# Substitutions in a nanobody designed against a Bacteroidota acyl-CoA thioesterase

The target is an acyl-CoA thioesterase from Bacteroidota: MKLKKSFKYQFQVRGYELDSFGHVNNAVYINYLEQARWEIVQKLGLLDLFKENNSFLVVVETSIKYVKEMRIFDNAYVESSMIGRGFFIDFKQDIFDEKGKKVAKAKVKCLFLDEERNPVDIPDIVIPYLNEYY

The starting nanobody, numbered sequentially along its chain, is: QVQLVESGGGVVQAGGSLRLSCAASGSNFRIYLMAWYRQAPGNVRRLVAAIIAATGFTNYEDSVRGRFTISRDNAENTVSLQMNSLKPEDTAIYYCNVLSWNYRTKKFEESWGQGTQVTVSS

A model of the two together, with the target as the first chain:
Amino acid sequence: MKLKKSFKYQFQVRGYELDSFGHVNNAVYINYLEQARWEIVQKLGLLDLFKENNSFLVVVETSIKYVKEMRIFDNAYVESSMIGRGFFIDFKQDIFDEKGKKVAKAKVKCLFLDEERNPVDIPDIVIPYLNEYY
Amino acid sequence: QVQLVESGGGVVQAGGSLRLSCAASGSNFRIYLMAWYRQAPGNVRRLVAAIIAATGFTNYEDSVRGRFTISRDNAENTVSLQMNSLKPEDTAIYYCNVLSWNYRTKKFEESWGQGTQVTVSS
Repeated sequence: MKLKKSFKYQFQVRGYELDSFGHVNNAVYINYLEQARWEIVQKLGLLDLFKENNSFLVVVETSIKYVKEMRIFDNAYVESSMIGRGFFIDFKQDIFDEKGKKVAKAKVKCLFLDEERNPVDIPDIVIPYLNEYY
Repeated sequence: QVQLVESGGGVVQAGGSLRLSCAASGSNFRIYLMAWYRQAPGNVRRLVAAIIAATGFTNYEDSVRGRFTISRDNAENTVSLQMNSLKPEDTAIYYCNVLSWNYRTKKFEESWGQGTQVTVSS
């Protein structure tokens, strides 16, 4: 299989995600980003690896810039890409509306841990999907 | 909060050696990663070497592999960078970096030293 430079997670805004002004609550943007990362974890086969090794991926830091509001039933997608930096996986996650206009920009710094919460190296199955690895 | 004290920088001739040291102090933290970064004039800060505190696993930038050695003193929360066969392109400000878990706040904390200058003359 050829290396993939980015991943897409498509979604539609749900009614319970809105604030009192009829816009998607800012905290919910973080949930869209998280779900997009879960889709990657599943696609890469990391769920099985996590079970076998009693390991997991933790978020160390999230930075998000909100560019455009979203409303009920809007169709959007998260575009995610990854680079490796030492032991960190840095996710670049942007949200776009269905016309390709940017809704949000995010960077999410993650680390793989073992069952004792000790950092571990980036799993080999992730390496082909990194755009860069320093 | 973790406090970092760096030492060991200076001026050295090409081919020479220096050893950088960084001591982490404070309370209510567990160190996860220790690292050295460097920043040359006009450039962004870049990773040089990192070490996993619990296991001693290391990672190095390609240009320093084989010349630099990162090590940790488990008893004193000190990380060192032994720099051998120094080249003029190694000239930079070197920064100690620590990723820790704060038991009180239950959050990750990333701490940086003030930086120490390394100058390698031709």

All structures and binding outcomes described here are computed, not measured.

## Round 1: I51F/I52Y/N59S/W101Y

With I51F/I52Y/N59S/W101Y, predicted binding is greatly reduced relative to the starting design, which remains the parent sequence. In the parent, binder Ile52 in CDR2 rests against target Phe87, Pro119 and Val120, while binder Asn59 touches Phe87 and hydrogen-bonds to the target's Gly86 backbone. Binder Ile51 and Trp101 make only marginal contact. Tyrosine may crowd the site at 52, and serine may be too short at 59, but the variant has no reliable pose to confirm either.

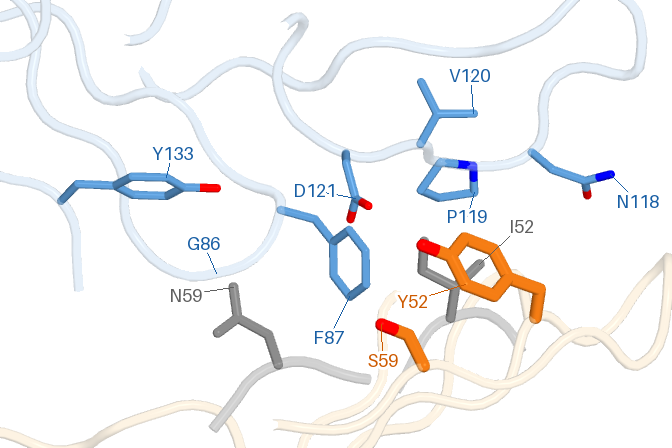
I52Y and N59S near target Gly86, Phe87, Pro119 and Val120, with old side chains gray, new ones orange and target residues blue. The close-ups each come from a single predicted structure, whose polar contacts are dashed; the text follows the consensus of the predictions, so the two can differ.

## Round 2: I52P/W101F/F108Y/E110A

The I52P/W101F/F108Y/E110A variant shows sharply reduced predicted binding and cannot be placed with confidence. In the parent's CDR3, Phe108 lies against target Val58 and Val60, and Glu110 forms a salt bridge with target Lys109. Alanine cannot keep that charge pair, and tyrosine brings a hydroxyl toward a nonpolar surface. Proline at binder position 52 may also distort CDR2.

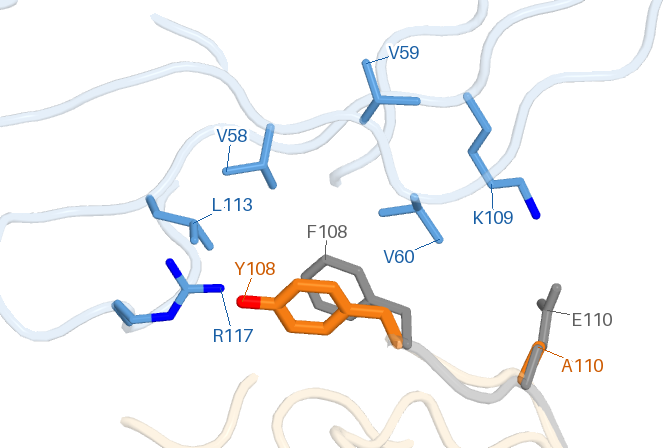
F108Y and E110A, overlaid on the parent pose, near target Val58, Val60 and Lys109.

## Round 3: L33K/A50G/I52F/A54Y

L33K/A50G/I52F/A54Y strongly reduces predicted binding, leaving no dependable model of the complex. The parent's Leu33, in CDR1, sits among target Phe87, Phe88, Leu111 and Pro119, where a charged lysine would probably be costly to bury. Glycine also removes the methyl group of binder Ala50 beside target Phe87, while the rings at 52 and 54 add bulk near the target loop carrying Asn118 and Pro119.

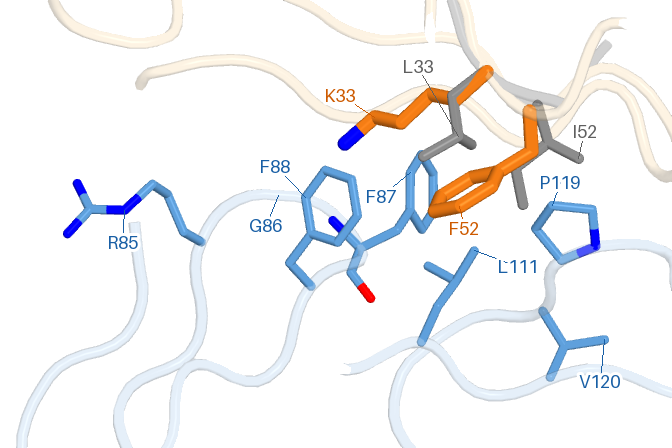
I52F and L33K, overlaid on the parent pose, near target Phe87, Phe88, Leu111 and Pro119.

## Round 4: R30Y/Y32S/L99G/F108L

After R30Y/Y32S/L99G/F108L, predicted binding is greatly reduced and the pose is uncertain. In the parent, Arg30 hydrogen-bonds to target Asn118 and the backbone of Glu116 and Arg117, an arrangement tyrosine is unlikely to reproduce. Binder Tyr32 contacts target Leu113, Arg117 and Pro119. The CDR3 substitutions shrink side chains that cover target Phe88, Val58 and Val60, so both polar and nonpolar losses may contribute.

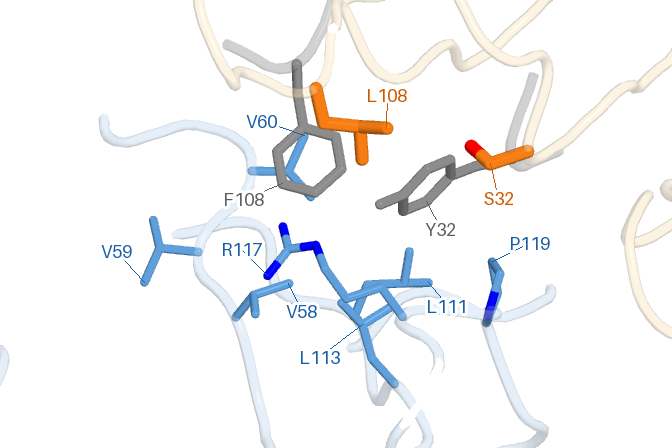
F108L and Y32S, overlaid on the parent pose, near target Val58, Val60, Leu113, Arg117 and Pro119.

## Round 5: R30A/L99N

The pair R30A/L99N gives a large reduction in predicted binding, with no reliable pose. Alanine lacks the guanidinium group with which binder Arg30 can donate hydrogen bonds to the target loop at Glu116 to Asn118. Asparagine puts a polar amide where binder Leu99 meets the ring of target Phe88. Either change could account for the loss.

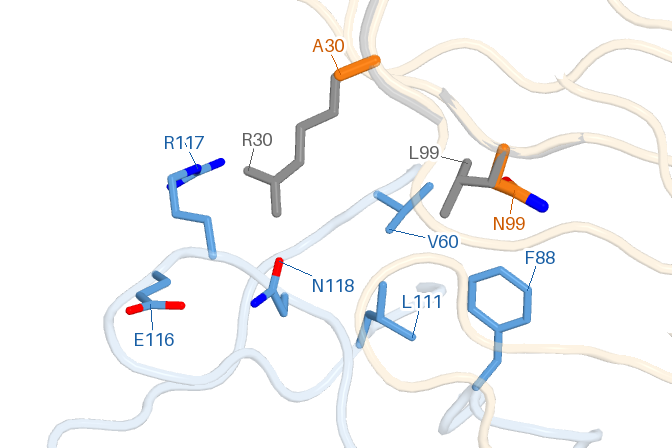
R30A and L99N, overlaid on the parent pose, near target Phe88, Glu116, Arg117 and Asn118.

## Round 6: I31V/I52T/L99Y/W101F

For I31V/I52T/L99Y/W101F, predicted binding is sharply reduced, and the new contacts cannot be assigned. The parent's Ile31 has no stable target contact, and its Trp101 only grazes target Arg117. The more direct changes are a smaller side chain beside target Phe87 and Pro119, and a tyrosine facing target Phe88. Burying the tyrosine hydroxyl may be unfavorable, although this round cannot separate the substitutions.

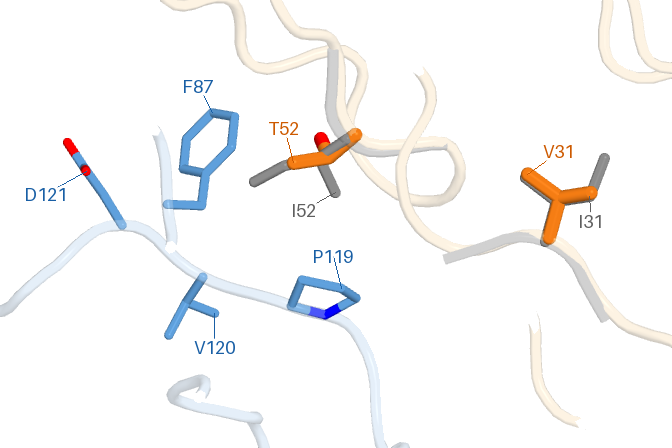
I52T and I31V, overlaid on the parent pose, with target Phe87, Pro119 and Val120.

## Round 7: I52N/F57L

I52N/F57L greatly reduces predicted binding and yields no trustworthy pose. Binder Phe57 only brushes target Phe87 in the parent, whereas binder Ile52 is seated against Phe87, Pro119 and Val120. An amide probably suits that nonpolar surface poorly, though an effect of leucine at 57 cannot be excluded.

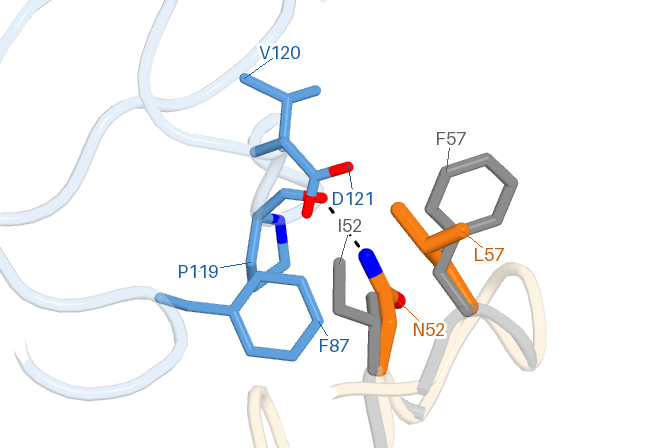
I52N and F57L near target Phe87, Pro119, Val120 and Asp121.

## Round 8: R30A/E110Y

With R30A/E110Y, predicted binding is again strongly reduced, and the binder's placement is unresolved. The substitutions remove the arginine that hydrogen-bonds to target Glu116, Arg117 and Asn118, along with the negative charge that pairs with target Lys109. These polar contacts may help orient the nanobody, but neither is tested alone.

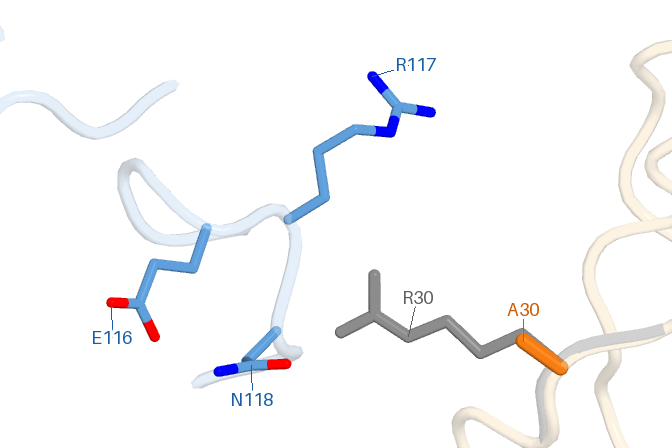
R30A, overlaid on the parent pose, near target Glu116, Arg117 and Asn118.

## Round 9: R30N/L33M

R30N/L33M leaves predicted binding much reduced, without a dependable pose. Asparagine can form hydrogen bonds, but may not reach the target backbone at Glu116 and Arg117 as binder Arg30 does. Methionine keeps binder position 33 nonpolar, yet its longer, more flexible chain may fit less well against target Phe87 and Phe88.

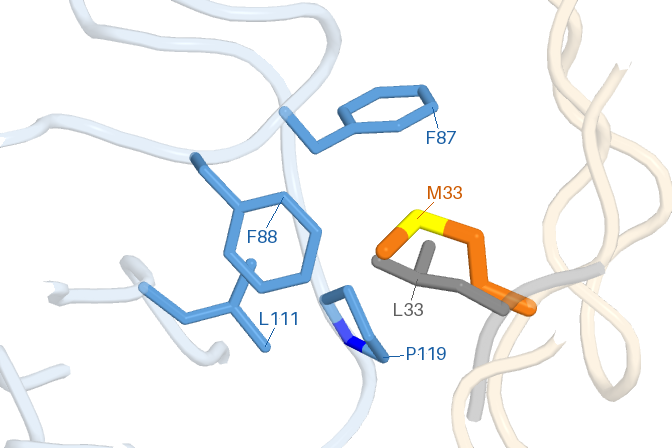
L33M near target Phe87, Phe88, Leu111 and Pro119.

## Round 10: L33R/L99Y

The L33R/L99Y variant has greatly reduced predicted binding, so the starting design is still the parent sequence. Binder Leu33 and Leu99 both contact target Phe88 in the parent. Their replacements would bring a positive charge and a hydroxyl to the same hydrophobic patch, a plausible mismatch, although the variant's pose is too uncertain to show it.

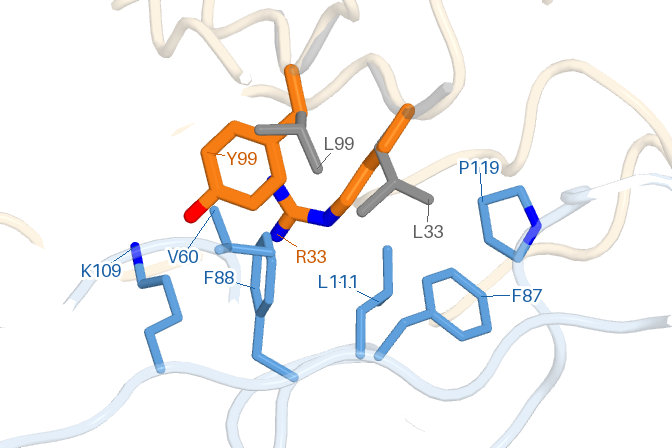
L33R and L99Y, overlaid on the parent pose, near target Phe87, Phe88 and Leu111.

## Round 11: Y32L/I52T

With Y32L/I52T, predicted binding is improved, and the variant becomes the parent sequence. Binder Leu32 retains contact with target Pro119 but gives up the tyrosine's contact with Leu113 and hydrogen bond to Arg117. Binder Thr52, branched like isoleucine, still meets target Phe87 and Pro119 but no longer Val120.

Nearby, binder Thr55 replaces Ala54 against target Asn118, binder Asn59 settles against target Gly86, and binder Arg30 loses its bond to the target's Arg117 backbone. These contacts do not readily explain the gain. Because I52T also appears in round 6, that loss probably depends on the accompanying substitutions.

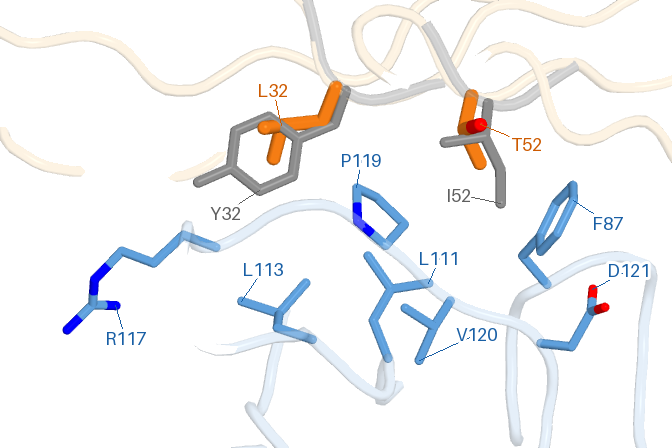
Y32L and I52T near target Phe87, Leu113, Arg117, Pro119 and Val120.

## Round 12: L33I/A54V

L33I/A54V leaves predicted binding essentially unchanged and is not carried forward. In the new parent, Leu33 contacts target Phe87 and Phe88; isoleucine also reaches Leu111 and Pro119. Binder Val54 takes over from Thr55 against target Asn118, Thr55 hydrogen-bonds to the target's Pro119 backbone, and binder Phe57 meets target Val120 and Asp121. The added contacts bring no clear benefit, for reasons the structure does not reveal.

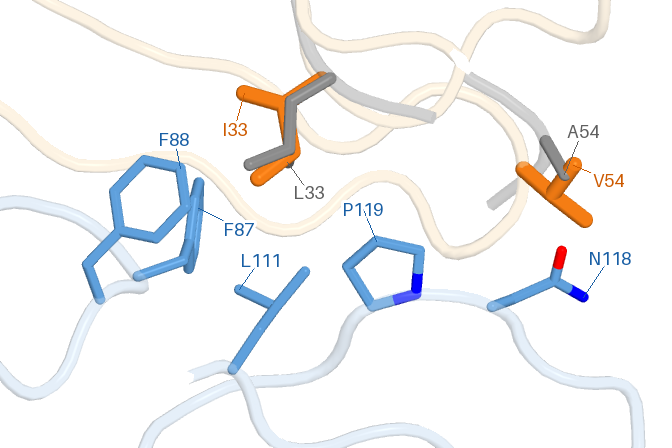
L33I and A54V near target Phe87, Phe88, Leu111, Asn118 and Pro119.

## Round 13: R30F/F108V

After R30F/F108V, predicted binding is sharply reduced and no reliable pose emerges. A phenyl ring cannot replace the hydrogen bonds from binder Arg30 to target Asn118 and the Glu116 backbone. Valine keeps binder position 108 hydrophobic, but may be too small to span target Val58 and Val60. The parent sequence is retained.

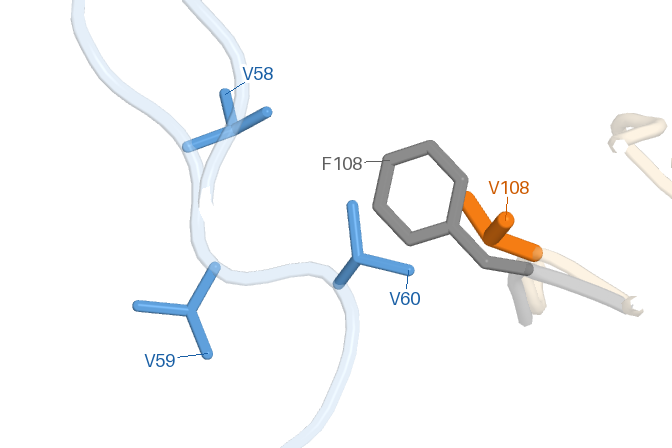
F108V, overlaid on the parent pose, near target Val58, Val59 and Val60.

## Round 14: L33I/F57N/L99F/K107R

L33I/F57N/L99F/K107R improves predicted binding, and all four substitutions enter the parent sequence. Binder Ile33 adds target Leu111 and Pro119 to its contacts with Phe87 and Phe88. Binder Phe99 keeps the parent leucine's contacts with target Val60 and Phe88 and extends to Leu111, without the hydroxyl introduced in rounds 6 and 10. Binder Asn57 stays against target Phe87 and gains a hydrogen bond to Asp121.

Binder position 107 makes no stable contact as either residue. Elsewhere, binder Asn59 hydrogen-bonds to target Tyr133, and binder Ala54 replaces Thr55 against target Asn118. Fuller hydrophobic packing and the new hydrogen bonds may both help, but no substitution can be credited alone.

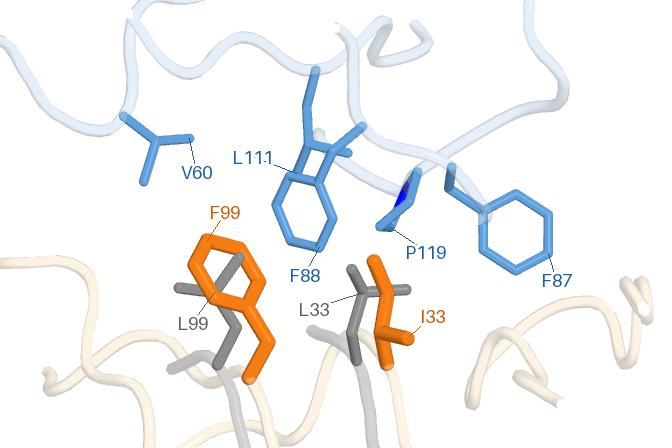
L33I and L99F near target Val60, Phe87, Phe88, Leu111 and Pro119.

## Round 15: I51Y/T58V/N59S/F108S

For I51Y/T58V/N59S/F108S, predicted binding is greatly reduced, and the parent sequence stands. Binder Ser59 still touches target Phe87 but lacks the asparagine's contact with Gly86 and hydrogen bond to Tyr133. Binder Ser108 only grazes target Val60, where phenylalanine covers both Val58 and Val60, and binder Thr52 loses target Pro119. Binder positions 51 and 58 remain marginal contacts, so the shortened side chains at 59 and 108 are the likelier causes.

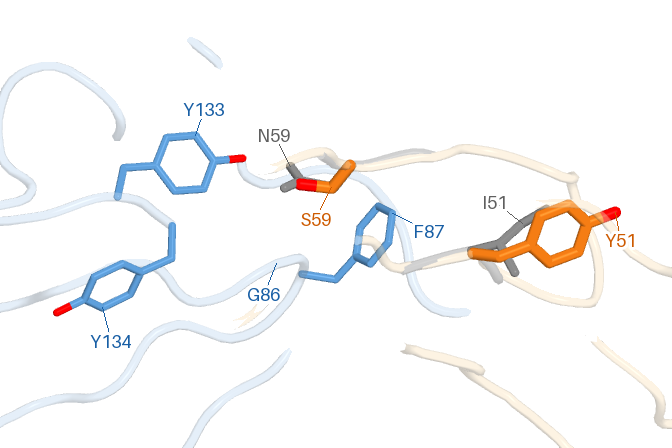
N59S and I51Y near target Gly86, Phe87, Tyr133 and Tyr134.

## Round 16: L32F/I51L

L32F/I51L reduces predicted binding and is not adopted. Binder Leu32 rests on target Pro119, whereas Phe32 finds no stable contact; binder position 51 only brushes target Phe87 either way. Binder Arg30 loses its hydrogen bonds to target Glu116 and Asn118, and binder Thr55 replaces Ala54 against Asn118. Framework residues Tyr37 and Val44 gain packing against target Arg85 and Tyr134, respectively, suggesting that the nanobody shifts at the expense of CDR1.

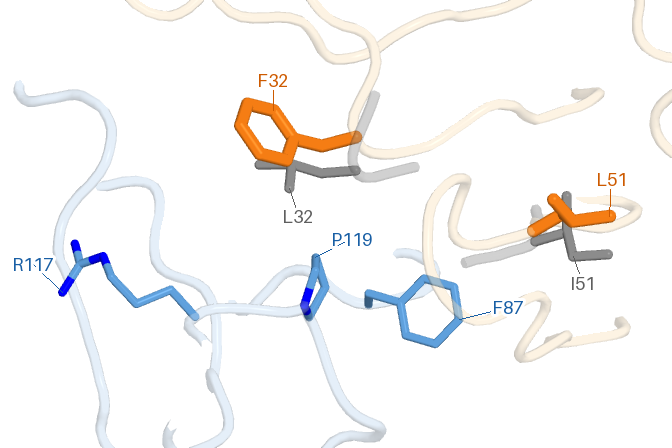
L32F and I51L near target Phe87, Arg117 and Pro119.

## Final design and the preferences of the target

The best design comes from round 14 and carries Y32L/L33I/I52T/F57N/L99F/K107R: QVQLVESGGGVVQAGGSLRLSCAASGSNFRILIMAWYRQAPGNVRRLVAAITAATGNTNYEDSVRGRFTISRDNAENTVSLQMNSLKPEDTAIYYCNVFSWNYRTKRFEESWGQGTQVTVSS

Its predicted binding is greatly improved over the start. Its interface is modelled with confidence and includes a hydrogen bond from framework Tyr37 to target Arg85.

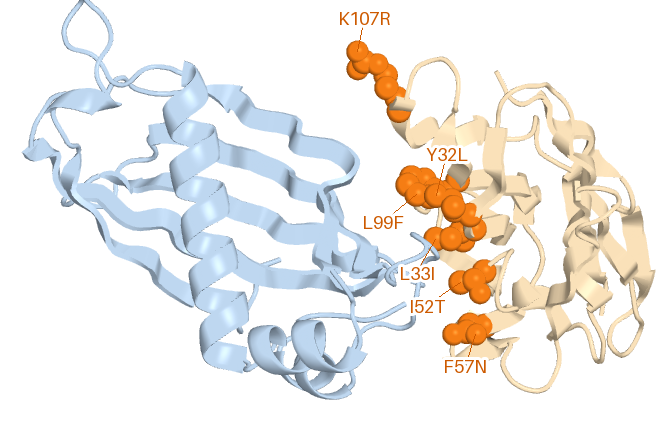
The final complex, with the target pale blue, the binder pale orange and side chains that differ from the start as orange spheres.

The predictions favor close nonpolar packing on target Phe87, Phe88, Leu111 and Pro119. In the binder, this means isoleucine or leucine at 33 and phenylalanine at 99, supported by leucine at 32, alanine at 50 and a compact, branched threonine at 52. Binder Phe108 extends the cover to target Val58 and Val60.

Around this patch, they favor polar side chains with enough reach: binder Arg30 for target Asn118 and the Glu116 backbone, Asn57 for target Asp121, Asn59 for target Tyr133, and Glu110 for target Lys109. They disfavor variants with a positive charge at 33, a polar group at 99, a ring or amide at 52, a smaller side chain at 59 or 108, or a replacement for Arg30 or Glu110. Every round combines substitutions, so these preferences are inferences, and extra contacts alone do not ensure better predicted binding.